The target is NAD(+)--protein-arginine ADP-ribosyltransferase from Curvibacter sp. AEP1-3, an enzyme of the kind that transfers ADP-ribose from NAD+ onto arginine side chains. The sequence used here may be only one domain of it.

Target sequence: MPLDSLRSIGTRRKWREVAAQLMSDAMHLPGSVEDFETYWIEAGHRIREQVANDTQVCELLRKLLPPYSGSEMTLYRGENRSRFARGKIGMNWTTEPKVARMFANGLNAIDGGGVLLRAHFPNKKIIAGPNAHSIYLQENQFTVEPPSLDAVEELEYFPS

The binder is a 90-residue helical minibinder, and it begins from this design.

Starting binder sequence: GFAEVALRALQRAYKSPDFLSRRFPGIKKKLEEGLKVMEGAVKESEIGGNPSILVAELRKIFTKDELWFILVNFVDDSEKLDEHLLALEQ

The predicted pose of the binder on its target:
Amino acid sequence: MPLDSLRSIGTRRKWREVAAQLMSDAMHLPGSVEDFETYWIEAGHRIREQVANDTQVCELLRKLLPPYSGSEMTLYRGENRSRFARGKIGMNWTTEPKVARMFANGLNAIDGGGVLLRAHFPNKKIIAGPNAHSIYLQENQFTVEPPSLDAVEELEYFPS
Amino acid sequence: GFAEVALRALQRAYKSPDFLSRRFPGIKKKLEEGLKVMEGAVKESEIGGNPSILVAELRKIFTKDELWFILVNFVDDSEKLDEHLLALEQ
Repeated sequence: MPLDSLRSIGTRRKWREVAAQLMSDAMHLPGSVEDFETYWIEAGHRIREQVANDTQVCELLRKLLPPYSGSEMTLYRGENRSRFARGKIGMNWTTEPKVARMFANGLNAIDGGGVLLRAHFPNKKIIAGPNAHSIYLQENQFTVEPPSLDAVEELEYFPS
Repeated sequence: GFAEVALRALQRAYKSPDFLSRRFPGIKKKLEEGLKVMEGAVKESEIGGNPSILVAELRKIFTKDELWFILVNFVDDSEKLDEHLLALEQ
């Protein structure tokens, strides 16, 4: 099961080593691009945490994901307020403000509340479009380079 | 302990049932049952201290994918998360 292989990399805290091997072509991705896209959307925080270098994470994502070739966009994200205050902004952003609000008022409001964010992304800052699963769920999540705090507008706050 | 960590994760997941329900239909009822099981497990040292036993009990309620997703997104103790995930992979 390719998704199980990806999950095991995370469980064993091996993403730093595996990312380096994937970048140098010393290793092939277990499974398909779609399997990696699912893991990235569901558990990408495990990759970011274990690699511990967002430049290297972005390089990995640009190697593994189909490149985005569209225009610049305004995108939205529901973020945890504590993570936002520390400058650790997530990399999955949606065209749909209602979806972002759901995360800001739900999953990402746990432990300190949530914030609905809006930012403009030049096309060079967009790594990949949404996968088929994200489209089917109507979440329409794009993968982006994390924006700086001063580039992000805070639209609404939610309690934890 | 391991049971306390699992209980907190289920409590946090129960605060956000709309998110989980989009991916896993029927998850709210499973979370209610899981909360009851983990409230009991916190009181029993032999169960509450053994991640393999805890995961086996939760697997009576949740599928592997459901439990993996809940643990990865809602556990707030990284060391104990790894122990739960190792147990789940068996």

The site is mostly helical surface with a few loop residues, and its chemistry is mixed. Target Met102, Phe103, Leu107 and Ile110 form a greasy patch. Target Arg7, Arg12, Arg13 and Arg46 supply positive charge, while target Asp4, Glu42, Asp111 and Glu139 supply negative charge. Thr11, Tyr39 and Ala43 of the target lie among them.

The starting binder meets this surface with three helices. On helix 1, binder Phe19 sits against target Phe103 and Leu107, and binder Arg12 and Arg23 form salt bridges with target Asp111 and Glu139. On helix 4, binder Trp68 covers target Arg7, Tyr39, Glu42 and Ala43, and binder Asp65 pairs with target Arg7. On helix 5, binder Asp82 pairs with target Arg13 and Arg46, while Leu85 and Leu86 rest on target Thr11. Both the structures and the binding effects described here are computed predictions; nothing has been measured.

The first mutant is Val42Tyr+Leu85Glu+Leu86Glu, one swap on helix 2 and two on helix 5. It is strongly disfavored by the calculation, so the starting design remains the reference. Position 42 has no steady contact with the target before or after. Leu85 gives up its contact with target Thr11, and Glu85 instead forms a salt bridge with target Arg46. Glu86 keeps only a faint touch on Thr11, and binder Glu89 loses its salt bridge with target Arg12. A likely reason is that two charged side chains make poor replacements for greasy ones here, though the three swaps cannot be separated.

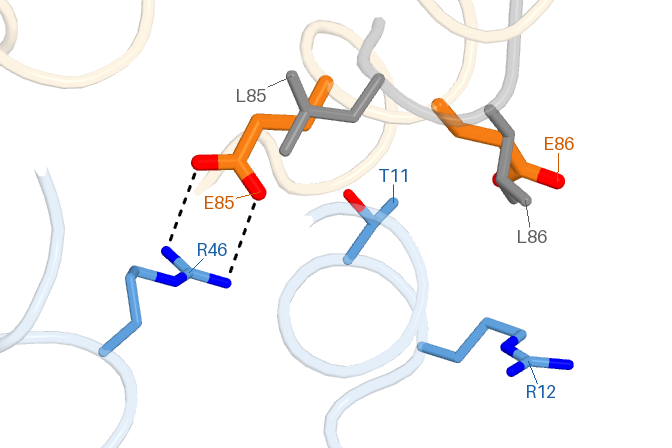
Close-up of Leu85Glu and Leu86Glu near target Thr11, Arg12 and Arg46, with the old side chains in gray, the new ones in orange and the target's residues in blue. Here and below, any dashes link polar atoms that lie close in one sampled model; the discussion ignores those that don't recur across predictions.

The next mutant is Ser16Ala, on helix 1. It is predicted to bind more tightly than the starting design and becomes the new reference. Ser16 sits against target Gly106; Ala16 sits against target Leu107 instead. Nearby, binder Lys15 gains contact with target Ile110, and binder Asn73 gains a side-chain hydrogen bond to the backbone of target Glu42. Binder Arg22 loses its contact with target Met102. The gain probably reflects the loss of a polar hydroxyl beside a greasy part of the target.

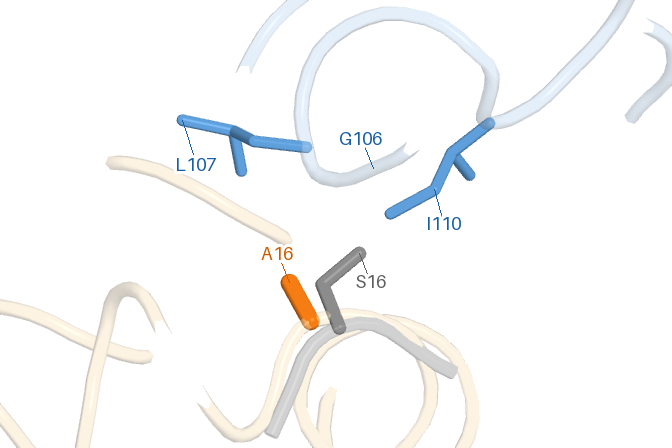
Close-up of Ser16Ala near target Gly106, Leu107 and Ile110.

Ser78Phe comes next, at the start of helix 5. This mutant comes out behind in the prediction, and Ser78 stays. The serine makes only marginal contact with target Arg13, and the phenylalanine makes equally marginal contact with target Glu49. Binder Asp76 also moves away from the like charge of target Asp111, which might have been expected to help. The swap seems to add a large greasy ring without giving it a greasy partner.

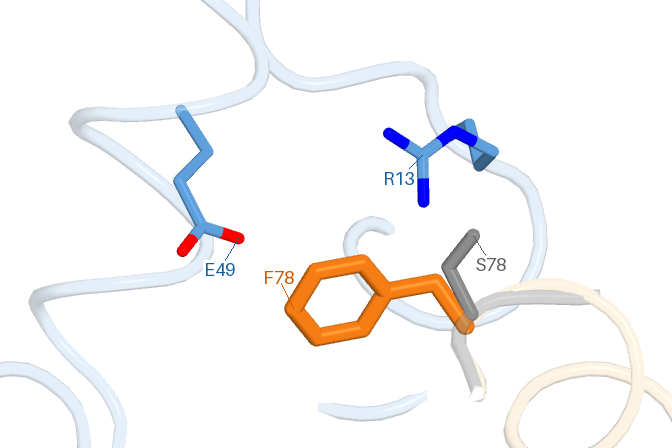
Close-up of Ser78Phe near target Arg13 and Glu49.

On helix 4, the next swap is Phe69Tyr. It is predicted to be neutral, and the reference keeps Phe69. Both rings rest against target Glu42, and binder Asp82 picks up an extra contact with target Arg13. Tyrosine keeps the aromatic ring and adds a hydroxyl, so similar behavior is a reasonable expectation at this spot.

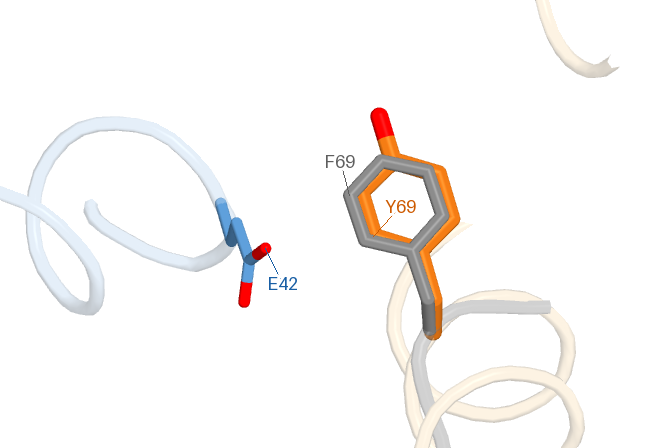
Close-up of Phe69Tyr near target Glu42.

The next mutant, Arg23Gln+Asp65Lys+Asp82Asn, changes charged residues on helices 1, 4 and 5 together. It is predicted to bind far more weakly, and the reference is unchanged. In the reference, Arg23 lies against target Leu137, Asp65 pairs with target Arg7, and Asp82 pairs with target Arg13 and Arg46. The mutant's placement on the target is too uncertain for its new contacts to be read. The charges still suggest a reason: two swaps remove a charge, and the third puts a lysine where an acid had faced an arginine. Which swap matters most is not resolved.

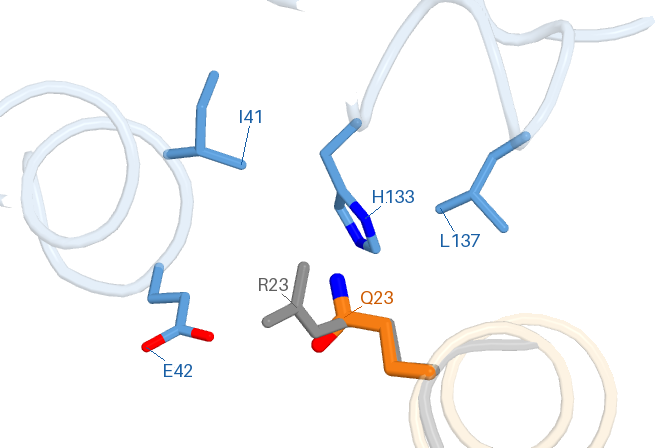
Close-up of Arg23Gln, with the mutant laid onto the earlier design's pose, near target Ile41, Glu42, His133 and Leu137.

Glu89Pro follows, at the far end of helix 5. The calculation sees it as neutral, and Glu89 is kept. This is surprising from the contacts alone, because Glu89 touches target Ser8 and Thr11 and hydrogen-bonds to Thr11, whereas Pro89 has no steady contact. Binder Trp68 also loses its contact with target Glu42. Elsewhere there are gains: Arg22 reaches target Met102, Ser78 hydrogen-bonds to target Glu49, and Asp82 touches target Thr11. These may offset the losses, but that remains a guess.

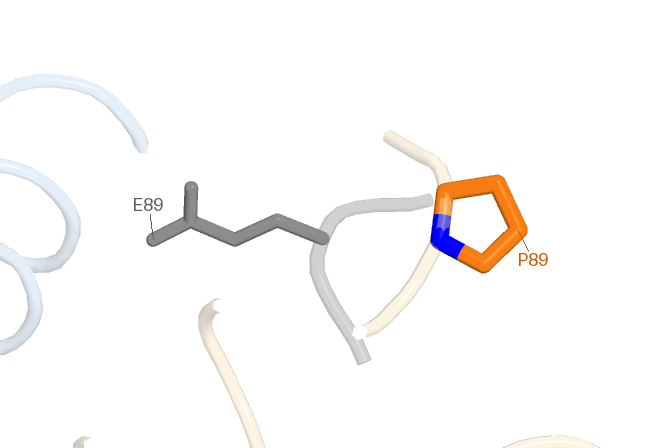
Close-up of Glu89Pro, with the old binder laid onto the new pose; no target residue is close enough to be drawn.

Position 16 on helix 1 is changed again, this time as Ala16Phe. The mutant is disfavored by the calculation, so Ala16 stays. The bigger side chain actually touches more of the target, reaching Gly106, Leu107 and Ile110 where alanine reaches only Leu107. However, binder Lys15 loses its contact with target Ile110, and binder Asp65 comes close to the like charge of target Asp4. Phenylalanine is probably too bulky for this position, so its added contacts come at a cost.

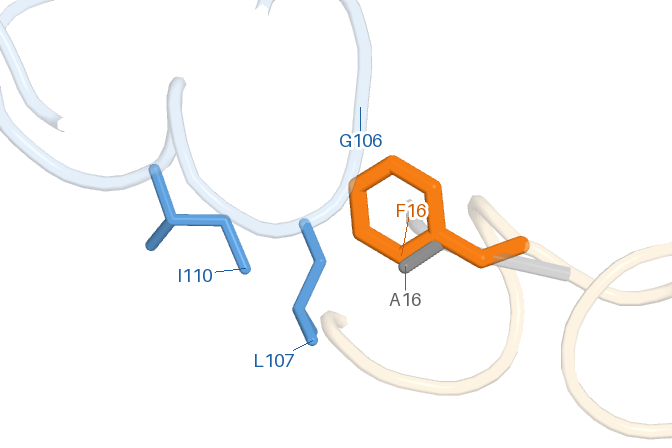
Close-up of Ala16Phe near target Gly106, Leu107 and Ile110.

Ala16Ser+Arg22Asn+Trp68Gln combines two swaps on helix 1 with one on helix 4. It comes out far behind in the prediction, and the reference holds. Ser16 makes only slight contact with target Gly106 and Leu107. Arg22, which hydrogen-bonds through its side chain to the backbone of target Leu137, becomes an asparagine that scarcely reaches that residue. Trp68 spans target Arg7, Tyr39, Glu42 and Ala43, but Gln68 keeps only Arg7. Losing so much side-chain size likely leaves part of the surface uncovered, though the share owed to each swap is unknown.

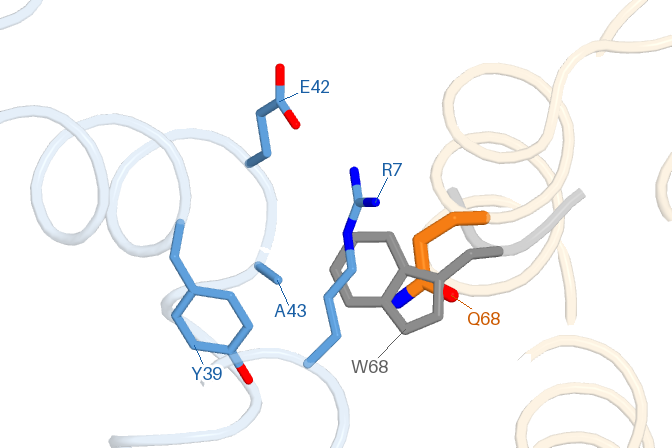
Close-up of Trp68Gln near target Arg7, Tyr39, Glu42 and Ala43.

The next mutant is Pro17Val+Phe69Tyr+Glu79Asp, spread over helices 1, 4 and 5. It is favored by the calculation and replaces the reference, so Val17, Tyr69 and Asp79 are carried forward along with Ala16. Positions 17 and 79 have no steady contact with the target before or after, and residue 69 stays against target Glu42. Binder Arg22 regains target Met102, and binder Asp76 is no longer close to target Asp111. That last change also accompanies mutants that do worse, so it is a weak explanation. Phe69Tyr is neutral alone in the earlier background, but no mutant isolates the other two swaps, and the contacts do not settle where the gain comes from.

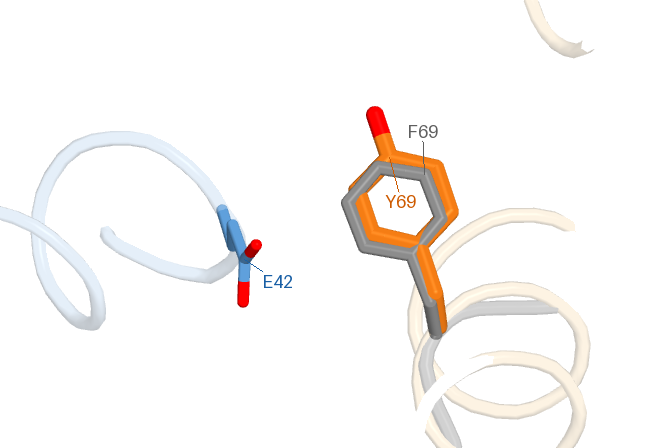
Close-up of Phe69Tyr near target Glu42.

Val75Pro comes next, in the loop that follows helix 4. This mutant is predicted to be strongly deleterious, and Val75 stays. Neither residue has a steady contact with the target, but the neighboring binder Phe74 loses its contact with target Ile110. Proline restricts the backbone, so the swap may disturb the loop and, through it, Phe74.

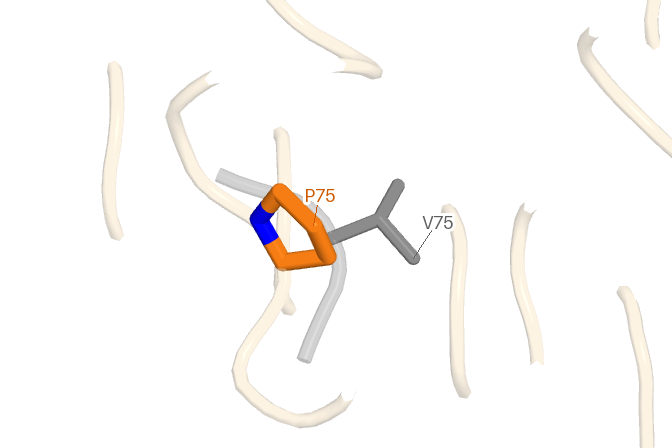
Close-up of Val75Pro; no target residue is close enough to be drawn.

Helix 5 is changed again at its far end, with Glu89Thr. It is predicted to bind much more weakly, and Glu89 remains. In the present reference Glu89 touches target Ser8 and Thr11, hydrogen-bonds to Thr11 and forms a salt bridge with target Arg12. Thr89 has no steady contact, and binder Leu86 lets go of target Thr11. Losing the negative charge beside Arg12 could contribute, but proline lacks that charge too and was neutral in the earlier background. The contacts therefore do not explain the difference between the two.

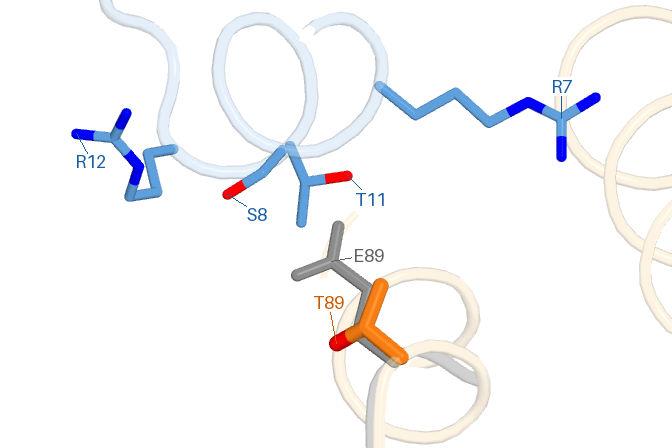
Close-up of Glu89Thr near target Arg7, Ser8, Thr11 and Arg12.

Leu85Glu now appears by itself, on helix 5. Its predicted effect is deleterious by a wide margin, and Leu85 is retained. Glu85 still touches target Thr11, and it even adds a hydrogen bond to Thr11 and a salt bridge with target Arg46. At the same time, binder Asp82 loses its own salt bridge with Arg46. One acid may simply be displacing another at the same arginine, at the price of a greasy side chain.

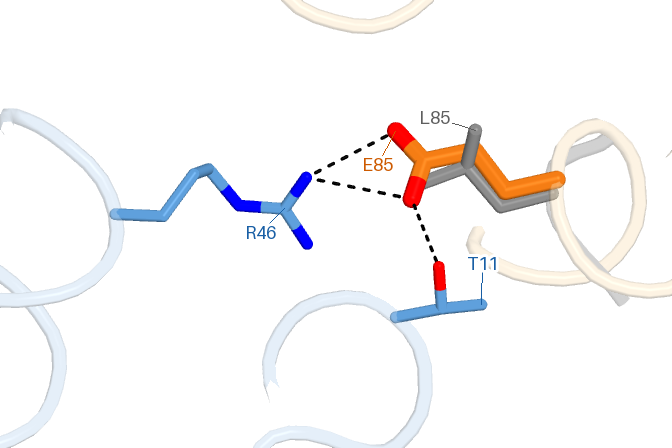
Close-up of Leu85Glu near target Thr11 and Arg46.

Phe19Ile+Trp68Gln+Asp82Trp changes helices 1, 4 and 5 at once. The calculation disfavors it heavily, and the reference is kept. Phe19 normally covers target Phe103 and Leu107, Trp68 spans target Arg7, Tyr39, Glu42 and Ala43, and Asp82 pairs with target Arg13 and Arg46. The mutant cannot be placed reliably on the target, so no new contacts can be described. A plausible reason is that it gives up two aromatic rings and an acid that all work at the interface, but the swaps are not separable.

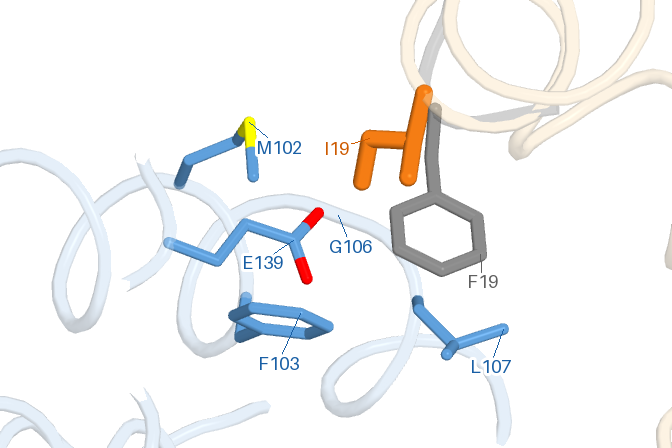
Close-up of Phe19Ile, with the mutant laid onto the earlier design's pose, near target Met102, Phe103, Gly106, Leu107 and Glu139.

The next mutant is Glu32Lys, on helix 2. It is predicted to be neutral, and Glu32 stays in the reference. Neither side chain has a steady contact with the target. Even a full reversal of charge seems to matter little this far from the interface.

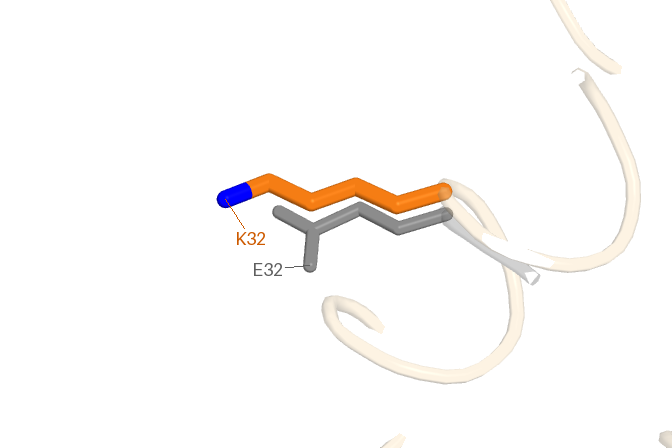
Close-up of Glu32Lys; no target residue is close enough to be drawn.

Asp65Glu+Trp68Tyr+Leu81Trp puts two swaps on helix 4 and one on helix 5. The mutant comes out behind in the prediction, so all three original residues remain. Asp65 has a salt bridge with target Arg7, which Glu65 only grazes. Tyr68 keeps target Arg7 and Glu42 but loses Tyr39 and Ala43. Trp81 does gain a contact with target Arg46, where leucine had almost none, yet binder Ala16 loses target Leu107. The smaller ring at 68 probably covers less surface, although the combination hides each swap's share.

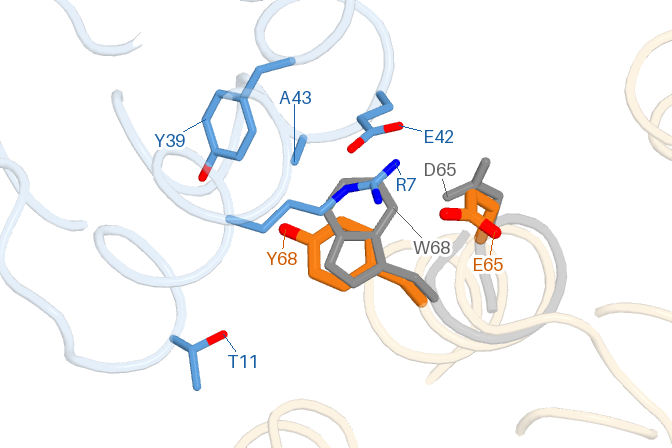
Close-up of Trp68Tyr and Asp65Glu near target Arg7, Thr11, Tyr39, Glu42 and Ala43.

Phe19Ile+Arg22Gln+Leu81Phe follows, with two swaps on helix 1 and one on helix 5. It is predicted to bind far more weakly, and the reference stands. Ile19 still touches target Phe103 and Leu107 and adds Met102, so contact at that position is not lost. Gln22 keeps Met102 but loses the hydrogen bond to the backbone of target Leu137. Phe81 has no steady contact, and binder Glu89 loses its salt bridge with target Arg12. The missing polar and charged interactions may explain part of the drop, without showing which swap is responsible.

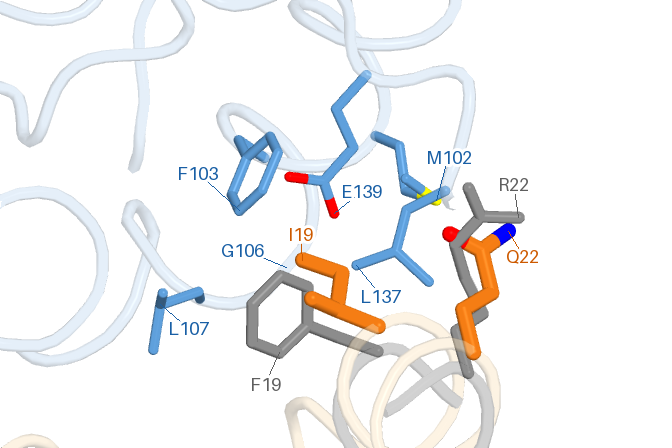
Close-up of Phe19Ile and Arg22Gln near target Met102, Phe103, Gly106, Leu107, Leu137 and Glu139.

Leu35Ile is a conservative swap on helix 2. The prediction barely distinguishes it from the reference, which keeps Leu35. Neither side chain has a steady contact with the target, and the two are alike in size and greasiness, so a neutral result is unsurprising.

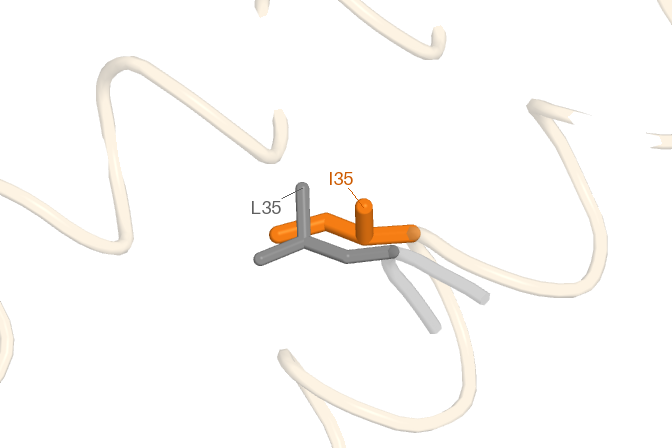
Close-up of Leu35Ile; no target residue is close enough to be drawn.

Arg12Tyr+Tyr69Asn+Ser78Gln touches helices 1, 4 and 5. It is disfavored by a large margin, and the reference is retained. Arg12 lies against target Ile110 and forms a salt bridge with target Asp111, Tyr69 rests on target Glu42, and Ser78 only grazes target Arg13. The mutant has no dependable placement on the target, so its contacts remain unknown. Tyrosine cannot supply the positive charge that Arg12 offers Asp111, which is one likely contributor among three swaps.

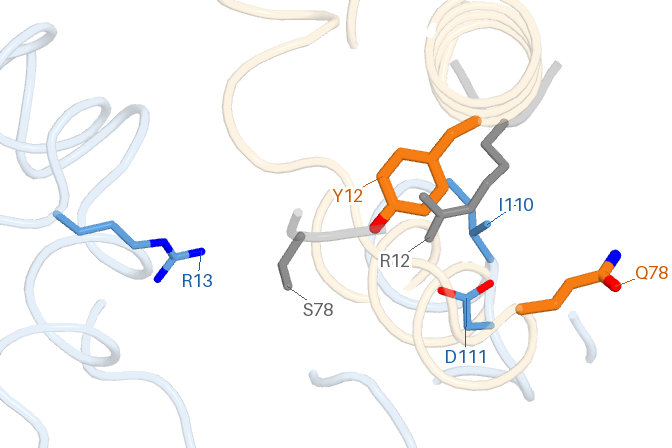
Close-up of Arg12Tyr and Ser78Gln, with the mutant laid onto the earlier design's pose, near target Arg13, Ile110 and Asp111.

That leaves the reference with Ala16, Val17, Tyr69 and Asp79 as the overall best. It is predicted to bind more tightly than the starting design, and its modelled interface is confident.

Best binder sequence: GFAEVALRALQRAYKAVDFLSRRFPGIKKKLEEGLKVMEGAVKESEIGGNPSILVAELRKIFTKDELWYILVNFVDDSDKLDEHLLALEQ

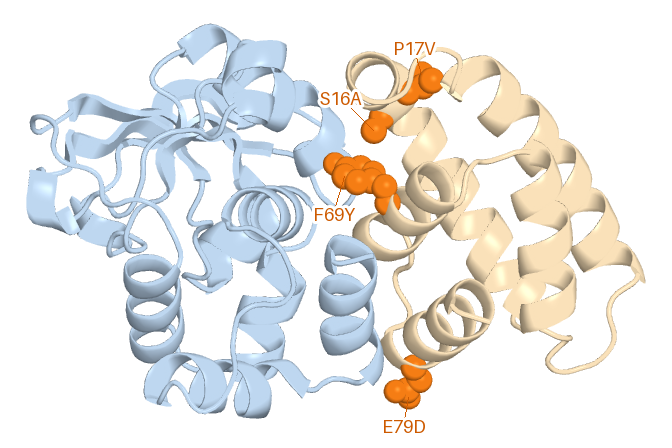
The whole final complex, with the target in pale blue, the binder in pale orange and the side chains that differ from the start shown as orange spheres.

The predictions favor a binder that meets this target with three helices, each doing a different job. On helix 1, position 16 wants something small and nonpolar against target Leu107: alanine does better than serine, and phenylalanine does worse. Phe19 covers target Phe103 and Leu107, but isoleucine there has been tried only in company, so the need for an aromatic ring is suspected rather than shown. Arg12, Arg22 and Arg23 suit target Asp111, the backbone of Leu137, and Glu139 respectively. Every mutant that replaces one of them does far worse, always with other swaps present.

On helix 4, a broad aromatic at 68 fits the surface formed by target Arg7, Tyr39, Glu42 and Ala43; glutamine and tyrosine there appear only in losing combinations. Position 69 accepts phenylalanine or tyrosine against target Glu42. Asp65 and, on helix 5, Asp82 offer negative charge to target arginines and are best left acidic, with the same caution about combined swaps.

The clearest warning on helix 5 is at Leu85, which should stay greasy, since glutamate alone is heavily disfavored even with a new salt bridge. Leu86 probably belongs with it, but has not been tested alone. Glu89 is unresolved, because proline is neutral and threonine is strongly disfavored, in different backgrounds. It is also sensible to avoid phenylalanine at 78 and proline at 75, the latter despite its lack of target contact. Positions 32 and 35, away from the interface, tolerate the swaps tried and offer little predicted gain.